The target is a SnoaL-like domain-containing protein from Leotiomycetes.

Target sequence: MASQEAKQFVSKAWDALWTSDLSTISEFYDESAEMSAFSPPKQTTWKGIDEIKAHCLSLRPVISSKSFTITNLDLVAGDANALYATWEAVWEVKIPGQEAVMEQRGILHCVRKNGKLCVWTMYEDPTPFVAMAMAGQMPSELPK

Starting minibinder: MDEEFRRFVLTIIKINYDAAVEKAEKGGDKEEIREMVKNIKIIAKVAKRNFGIEPEEIEEFLKQ

All structures here are predicted, and every effect on binding is computed from them rather than measured.

## Mutant 1: N50Y

What is your verdict on the binder substitution N50Y: a help, a hindrance or neither?

Result: A predicted hindrance. In the starting design, Asn50 on the binder's second helix rests against target Thr44 and hydrogen-bonds to the backbone of Thr45. The mutant cannot be placed reliably, perhaps because a bulky ring cannot reproduce that short polar link.

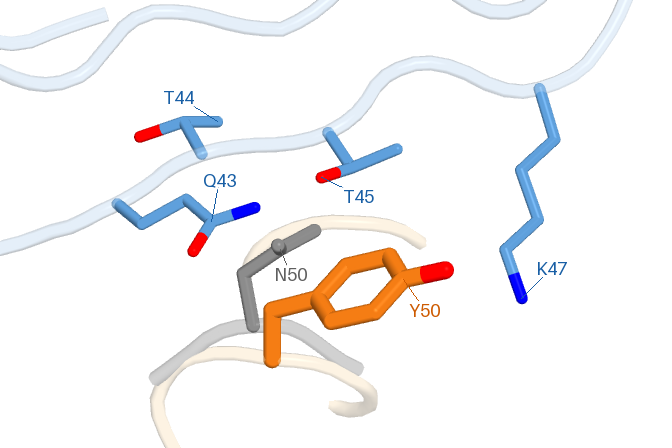
N50Y overlaid on the earlier pose near target Thr44 and Thr45, with the old side chain gray, the new one orange and target residues blue. Only one of the repeated predictions is pictured each time, with dashes for its possible hydrogen bonds; the description keeps to bonds found in a majority of the models.

## Mutant 2: M1R and F8Y

With M1R and F8Y, would the binder hold the target more firmly?

Result: No, about as firmly as before, by prediction. At the binder's tip, Arg1 settles against target Pro41, which Met1 only grazes. On the first helix, Tyr8 keeps Phe8's contact with target Phe129 but trades Met138 for Met132. Binder Phe5 also reaches target Ser39. The starting design remains the incumbent, the best so far.

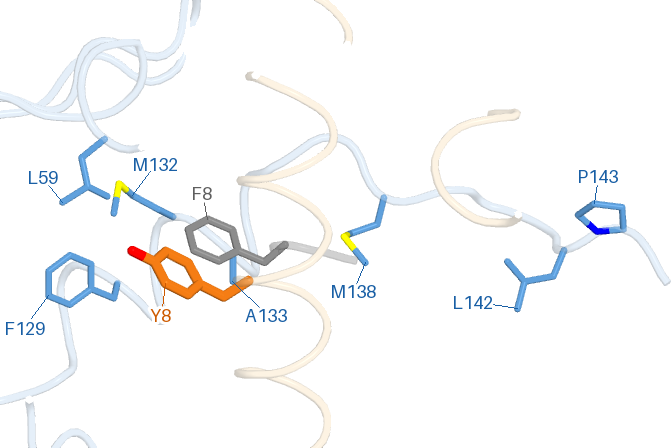
F8Y beside target Phe129, Met132 and Met138.

## Mutant 3: R49Q

What is the effect of R49Q on binding?

Result: Negative, in the model. Arg49, on the binder's second helix, forms a salt bridge with target Glu51, hydrogen-bonds to the Thr45 backbone and lies against Lys47 despite their like charges. Glutamine is shorter and cannot form the salt bridge, which may be why the mutant's position becomes uncertain.

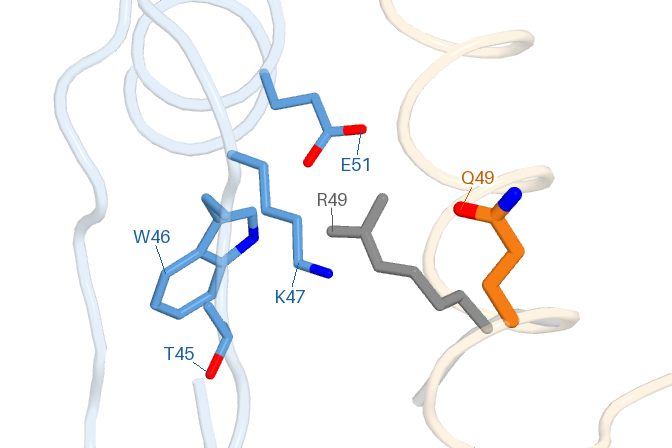
R49Q overlaid on the earlier pose near target Thr45, Lys47 and Glu51.

## Mutant 4: N16S

Is N16S an upgrade over the incumbent?

Result: No, it is a predicted downgrade. Asn16, on the binder's first helix, touches target Ser58 and hydrogen-bonds to its backbone. Serine is also polar but may be too short to make that bond, and no dependable complex emerges.

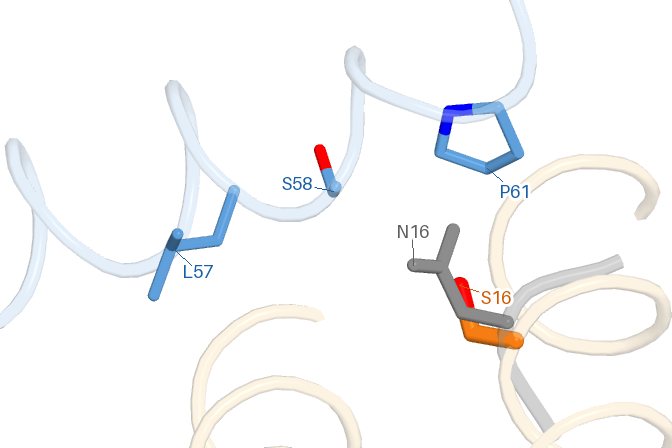
N16S overlaid on the earlier pose near target Ser58.

## Mutant 5: N39I

Is this binder improved by N39I?

Result: It appears so; predicted binding improves. Asn39, on the binder's second helix, touches only target Ala54, whereas Ile39 spreads across Ala54, Leu57 and Ser58. A nonpolar side chain probably suits this largely greasy face of a target helix better than an amide. Binder Ile15 also gains target Ile95, and the mutant becomes the incumbent.

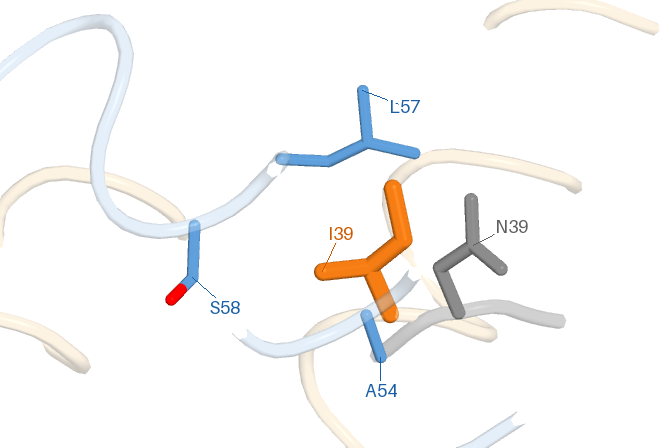
N39I beside target Ala54, Leu57 and Ser58.

## Mutant 6: F51L

Would you call F51L a help, a hindrance or neither?

Result: A help, as modelled. Phe51, on the binder's second helix, lies against target Lys42 and Thr44, while Leu51 keeps only Lys42. Elsewhere, binder Ile12 gains target Ser58 and binder Ile15 loses target Ile95. These contacts do not readily explain the gain, though a smaller side chain may let the helices seat differently. F51L is carried forward.

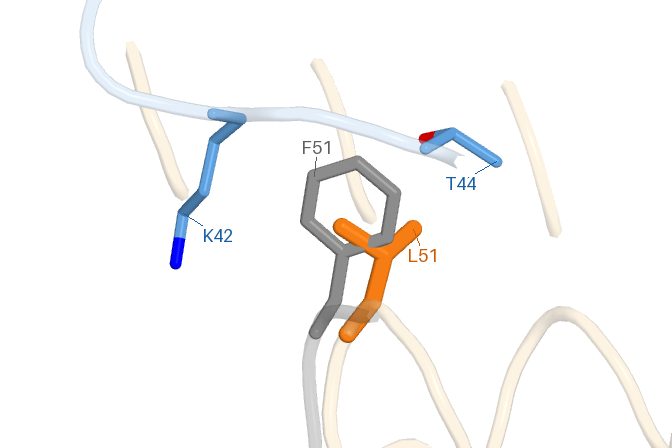
F51L beside target Lys42 and Thr44.

## Mutant 7: M1I and R49N

Would M1I and R49N tighten the binder's grip?

Result: No, the predicted grip is far weaker, and the docking is uncertain. In the incumbent, Met1 touches target Val130 and Arg49 links target Thr45, Lys47 and Glu51. Short, neutral asparagine is a likely culprit given R49Q, but M1I may contribute.

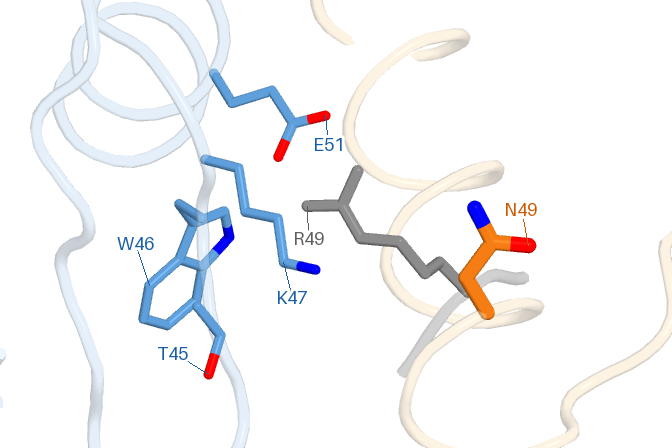
R49N with target Thr45, Trp46, Lys47 and Glu51.

## Mutant 8: V46W and L51S

What effect do V46W and L51S have on binding?

Result: Strongly negative, by prediction. On the binder's second helix, Val46 fits against target Trp46 and Glu51, and Leu51 against target Lys42. The mutant finds no convincing placement. Tryptophan may crowd the first site, serine may leave the second underfilled, or both.

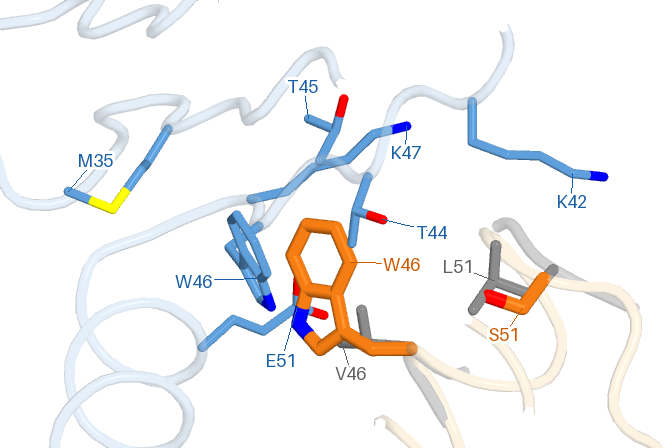
V46W and L51S overlaid on the earlier pose near target Lys42, Trp46 and Glu51.

## Mutant 9: R49K

Does R49K count as an upgrade?

Result: No, it is a large predicted downgrade, with no trustworthy binding geometry. Lysine keeps the positive charge, so charge alone seems insufficient. Arginine's longer reach and broad guanidinium group probably let it engage target Glu51 and the Thr45 backbone at once, which glutamine, asparagine and lysine would all struggle to do.

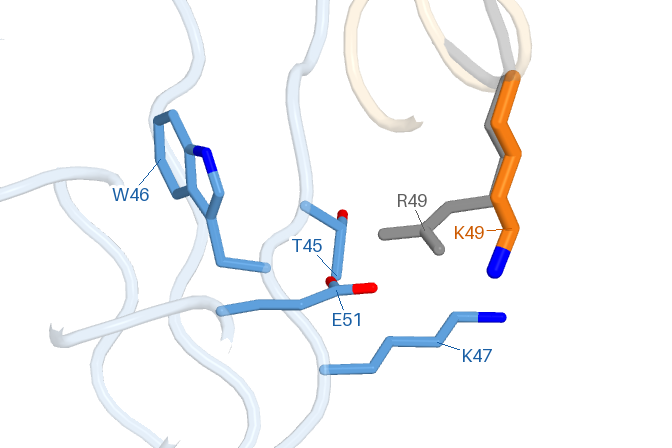
R49K overlaid on the earlier pose near target Thr45, Lys47 and Glu51.

## Mutant 10: V46L and N50Q

Do V46L and N50Q improve the binder?

Result: It appears not; predicted binding worsens sharply, and the arrangement of the complex is unresolved. Each substitution adds one carbon, where binder Val46 meets target Trp46 and Glu51, and where binder Asn50 bonds to the target's Thr45 backbone. The fit along this strand may be tight, though neither change can be blamed individually.

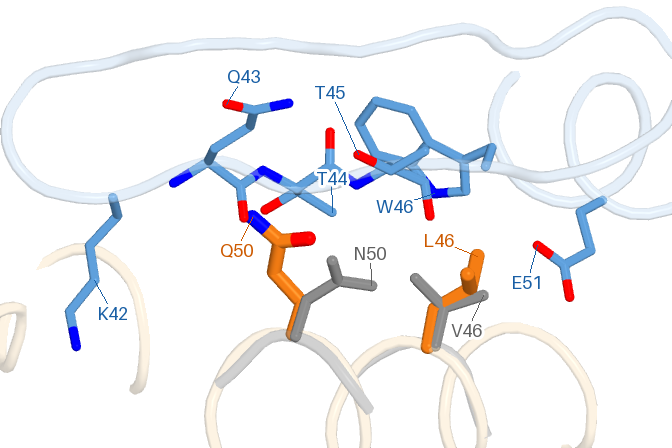
V46L and N50Q overlaid on the earlier pose near target Thr44, Thr45, Trp46 and Glu51.

## Mutant 11: D2E and E4F

What is your verdict on D2E with E4F?

Result: A predicted help. Both sit early in the binder's first helix. Asp2 merely touches target Lys42, while the longer Glu2 adds a salt bridge to it. Glu4 only brushes target Ala133 and Met138, whereas Phe4 covers both, plus Phe129 and Met132, a hydrophobic patch well suited to a ring. Binder Phe5 and Ile15 also pick up target Pro40 and Ile95, respectively. Either substitution could drive the gain, and both enter the incumbent.

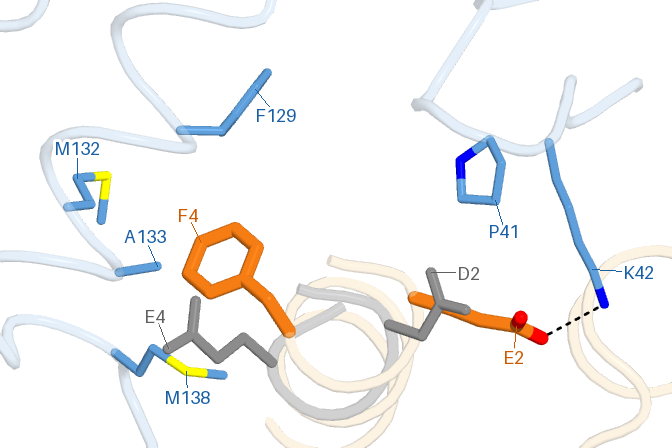
E4F and D2E beside target Lys42, Phe129, Met132, Ala133 and Met138.

## Mutant 12: M1F and I39S

With M1F and I39S, would the binder hold on more firmly?

Result: No, much less firmly in the model. Phe1 lies against target Pro40, Phe129 and Val130, where Met1 only skims Pro40 and Val130. Ser39, however, gives up Ile39's cover of target Ala54, Leu57 and Ser58, just grazing the first two, and binder Phe5 loses target Pro40. Given N39I, the lost nonpolar packing at position 39 is the likelier cause, though it is not tested alone.

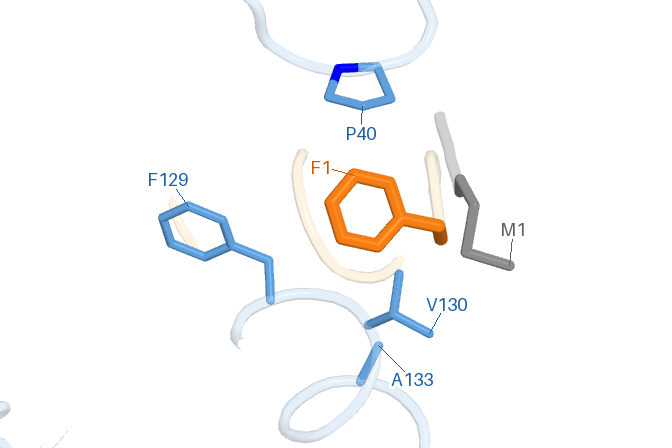
M1F beside target Pro40, Phe129 and Val130.

## Mutant 13: F5A and V46L

How do F5A and V46L affect binding?

Result: Very negatively, by prediction. Phe5, on the binder's first helix, contacts target Ser39, Pro40 and Phe129, while Ala5 makes no lasting contact. Leu46 retains Val46's target partners, Trp46 and Glu51. Elsewhere, binder Ile15 loses target Ile95, binder Ile43 loses target Ala54, and binder Arg49's charge moves away from target Lys47. The missing ring is a plausible cause, but both mutants containing V46L fare badly, so it remains suspect.

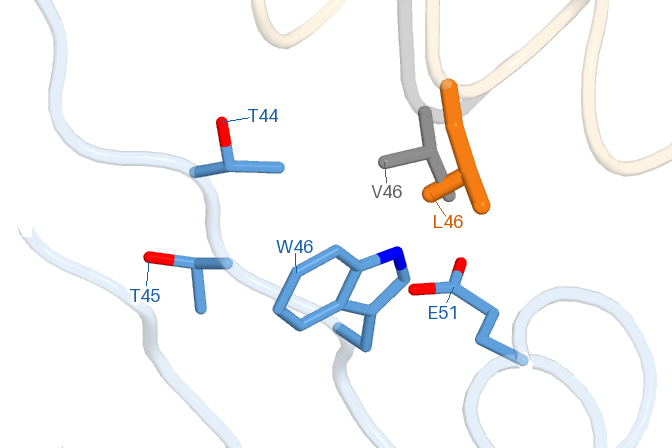
V46L beside target Trp46 and Glu51.

## Mutant 14: D18N

Is D18N an upgrade over the incumbent?

Result: No, it is a predicted sideways move. Asp18, on the binder's first helix, has no stable target partner, and Asn18 only brushes target Leu142. Binder Phe5 and Ile15 lose target Pro40 and Val62, respectively. Charge at this peripheral position seems to matter little, and the incumbent stays.

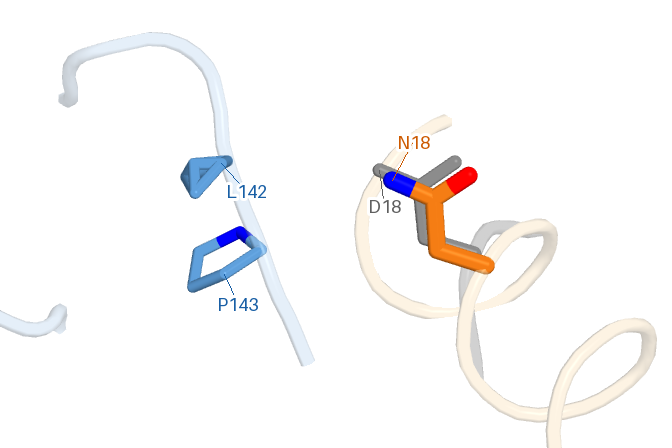
D18N near target Leu142 and Pro143.

## Mutant 15: K14L

Is the binder improved by K14L?

Result: It appears not; modelled binding worsens. Neither lysine nor leucine at this first-helix position keeps contact with the target. Binder Thr11 gains target Leu142 while binder Phe5 loses target Pro40, and these shifts offer no clear explanation.

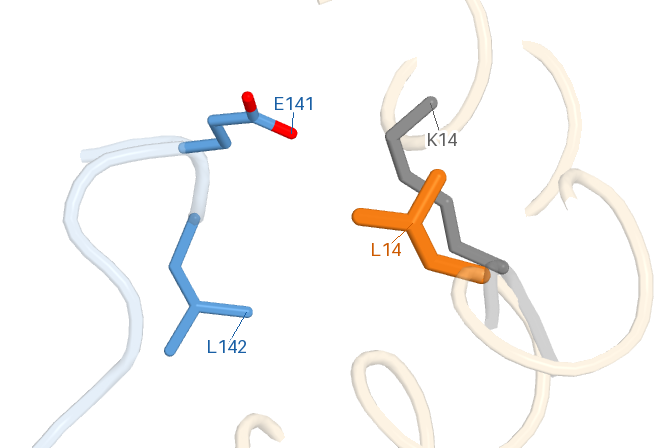
K14L near target Glu141 and Leu142.

## Mutant 16: F5L and N16I

Are F5L and N16I a help, a hindrance or neither?

Result: A major predicted hindrance, leaving the binder's placement in doubt. Leucine replaces the ring that meets target Ser39, Pro40 and Phe129, and isoleucine's side chain cannot make Asn16's hydrogen bond to target Ser58. The loss agrees with earlier mutants at both positions, but cannot be divided between them.

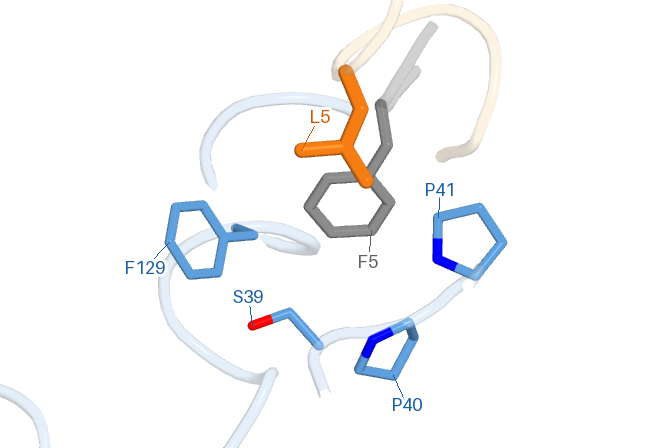
F5L with target Ser39, Pro40, Pro41 and Phe129.

## Mutant 17: I39V and I43V

Would I39V and I43V give a firmer hold on the target?

Result: Yes, a firmer one is predicted. On the binder's second helix, Val39 keeps Ile39's contacts with target Ala54, Leu57 and Ser58. Val43 keeps target Ala54 but gives up Ile43's contact with Ser58, and binder Phe5 loses target Pro40. The contacts alone do not explain the gain; perhaps smaller branched side chains fit the target helix more comfortably. Both are kept.

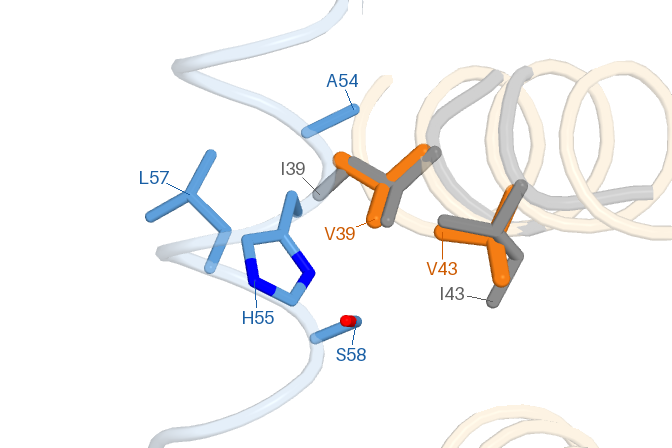
I39V and I43V beside target Ala54, Leu57 and Ser58.

## What this target wants

The best design carries D2E, E4F, Val39 (by way of isoleucine), I43V and F51L. Its predicted binding is far better than the start's, and its interface is modelled with confidence.

Final sequence: MEEFFRRFVLTIIKINYDAAVEKAEKGGDKEEIREMVKVIKIVAKVAKRNLGIEPEEIEEFLKQ

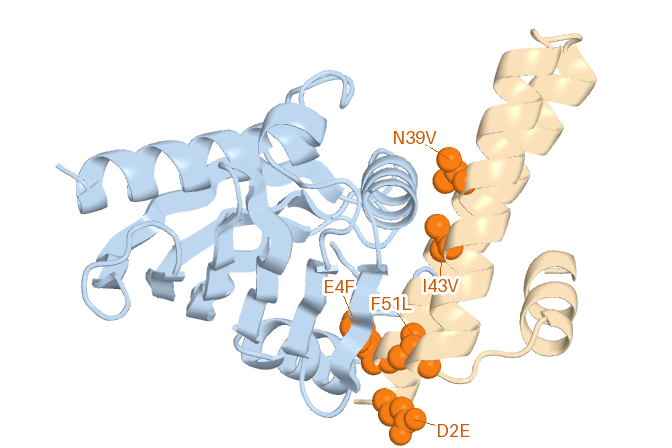
The final complex, with the target pale blue, the binder pale orange and side chains that differ from the start as orange spheres.

On the binder's first helix, the predictions favor aromatic rings at positions 4 and 5 against the hydrophobic patch around target Phe129, and Glu2 paired with target Lys42, although positions 2 and 4 change only together. Binder Ile12 and Ile15 cover the target's Ser58, Pro61 and Val62, while Asn16 bonds to the Ser58 backbone.

On the second helix, they favor compact nonpolar side chains: Val39 and Val43 at target Ala54, Val46 at target Trp46, and Leu51 at target Lys42. Binder Lys45 and Arg49 form salt bridges with target Glu51, and binder Arg49 and Asn50 hydrogen-bond to the target's Thr45 backbone.

The predictions argue against replacing binder Asn16, Arg49 or Asn50, even with similar residues, and against leucine at 14 or a polar residue at 39. Shrinking Phe5 and enlarging Val46 also look risky, though both are tested only alongside other substitutions.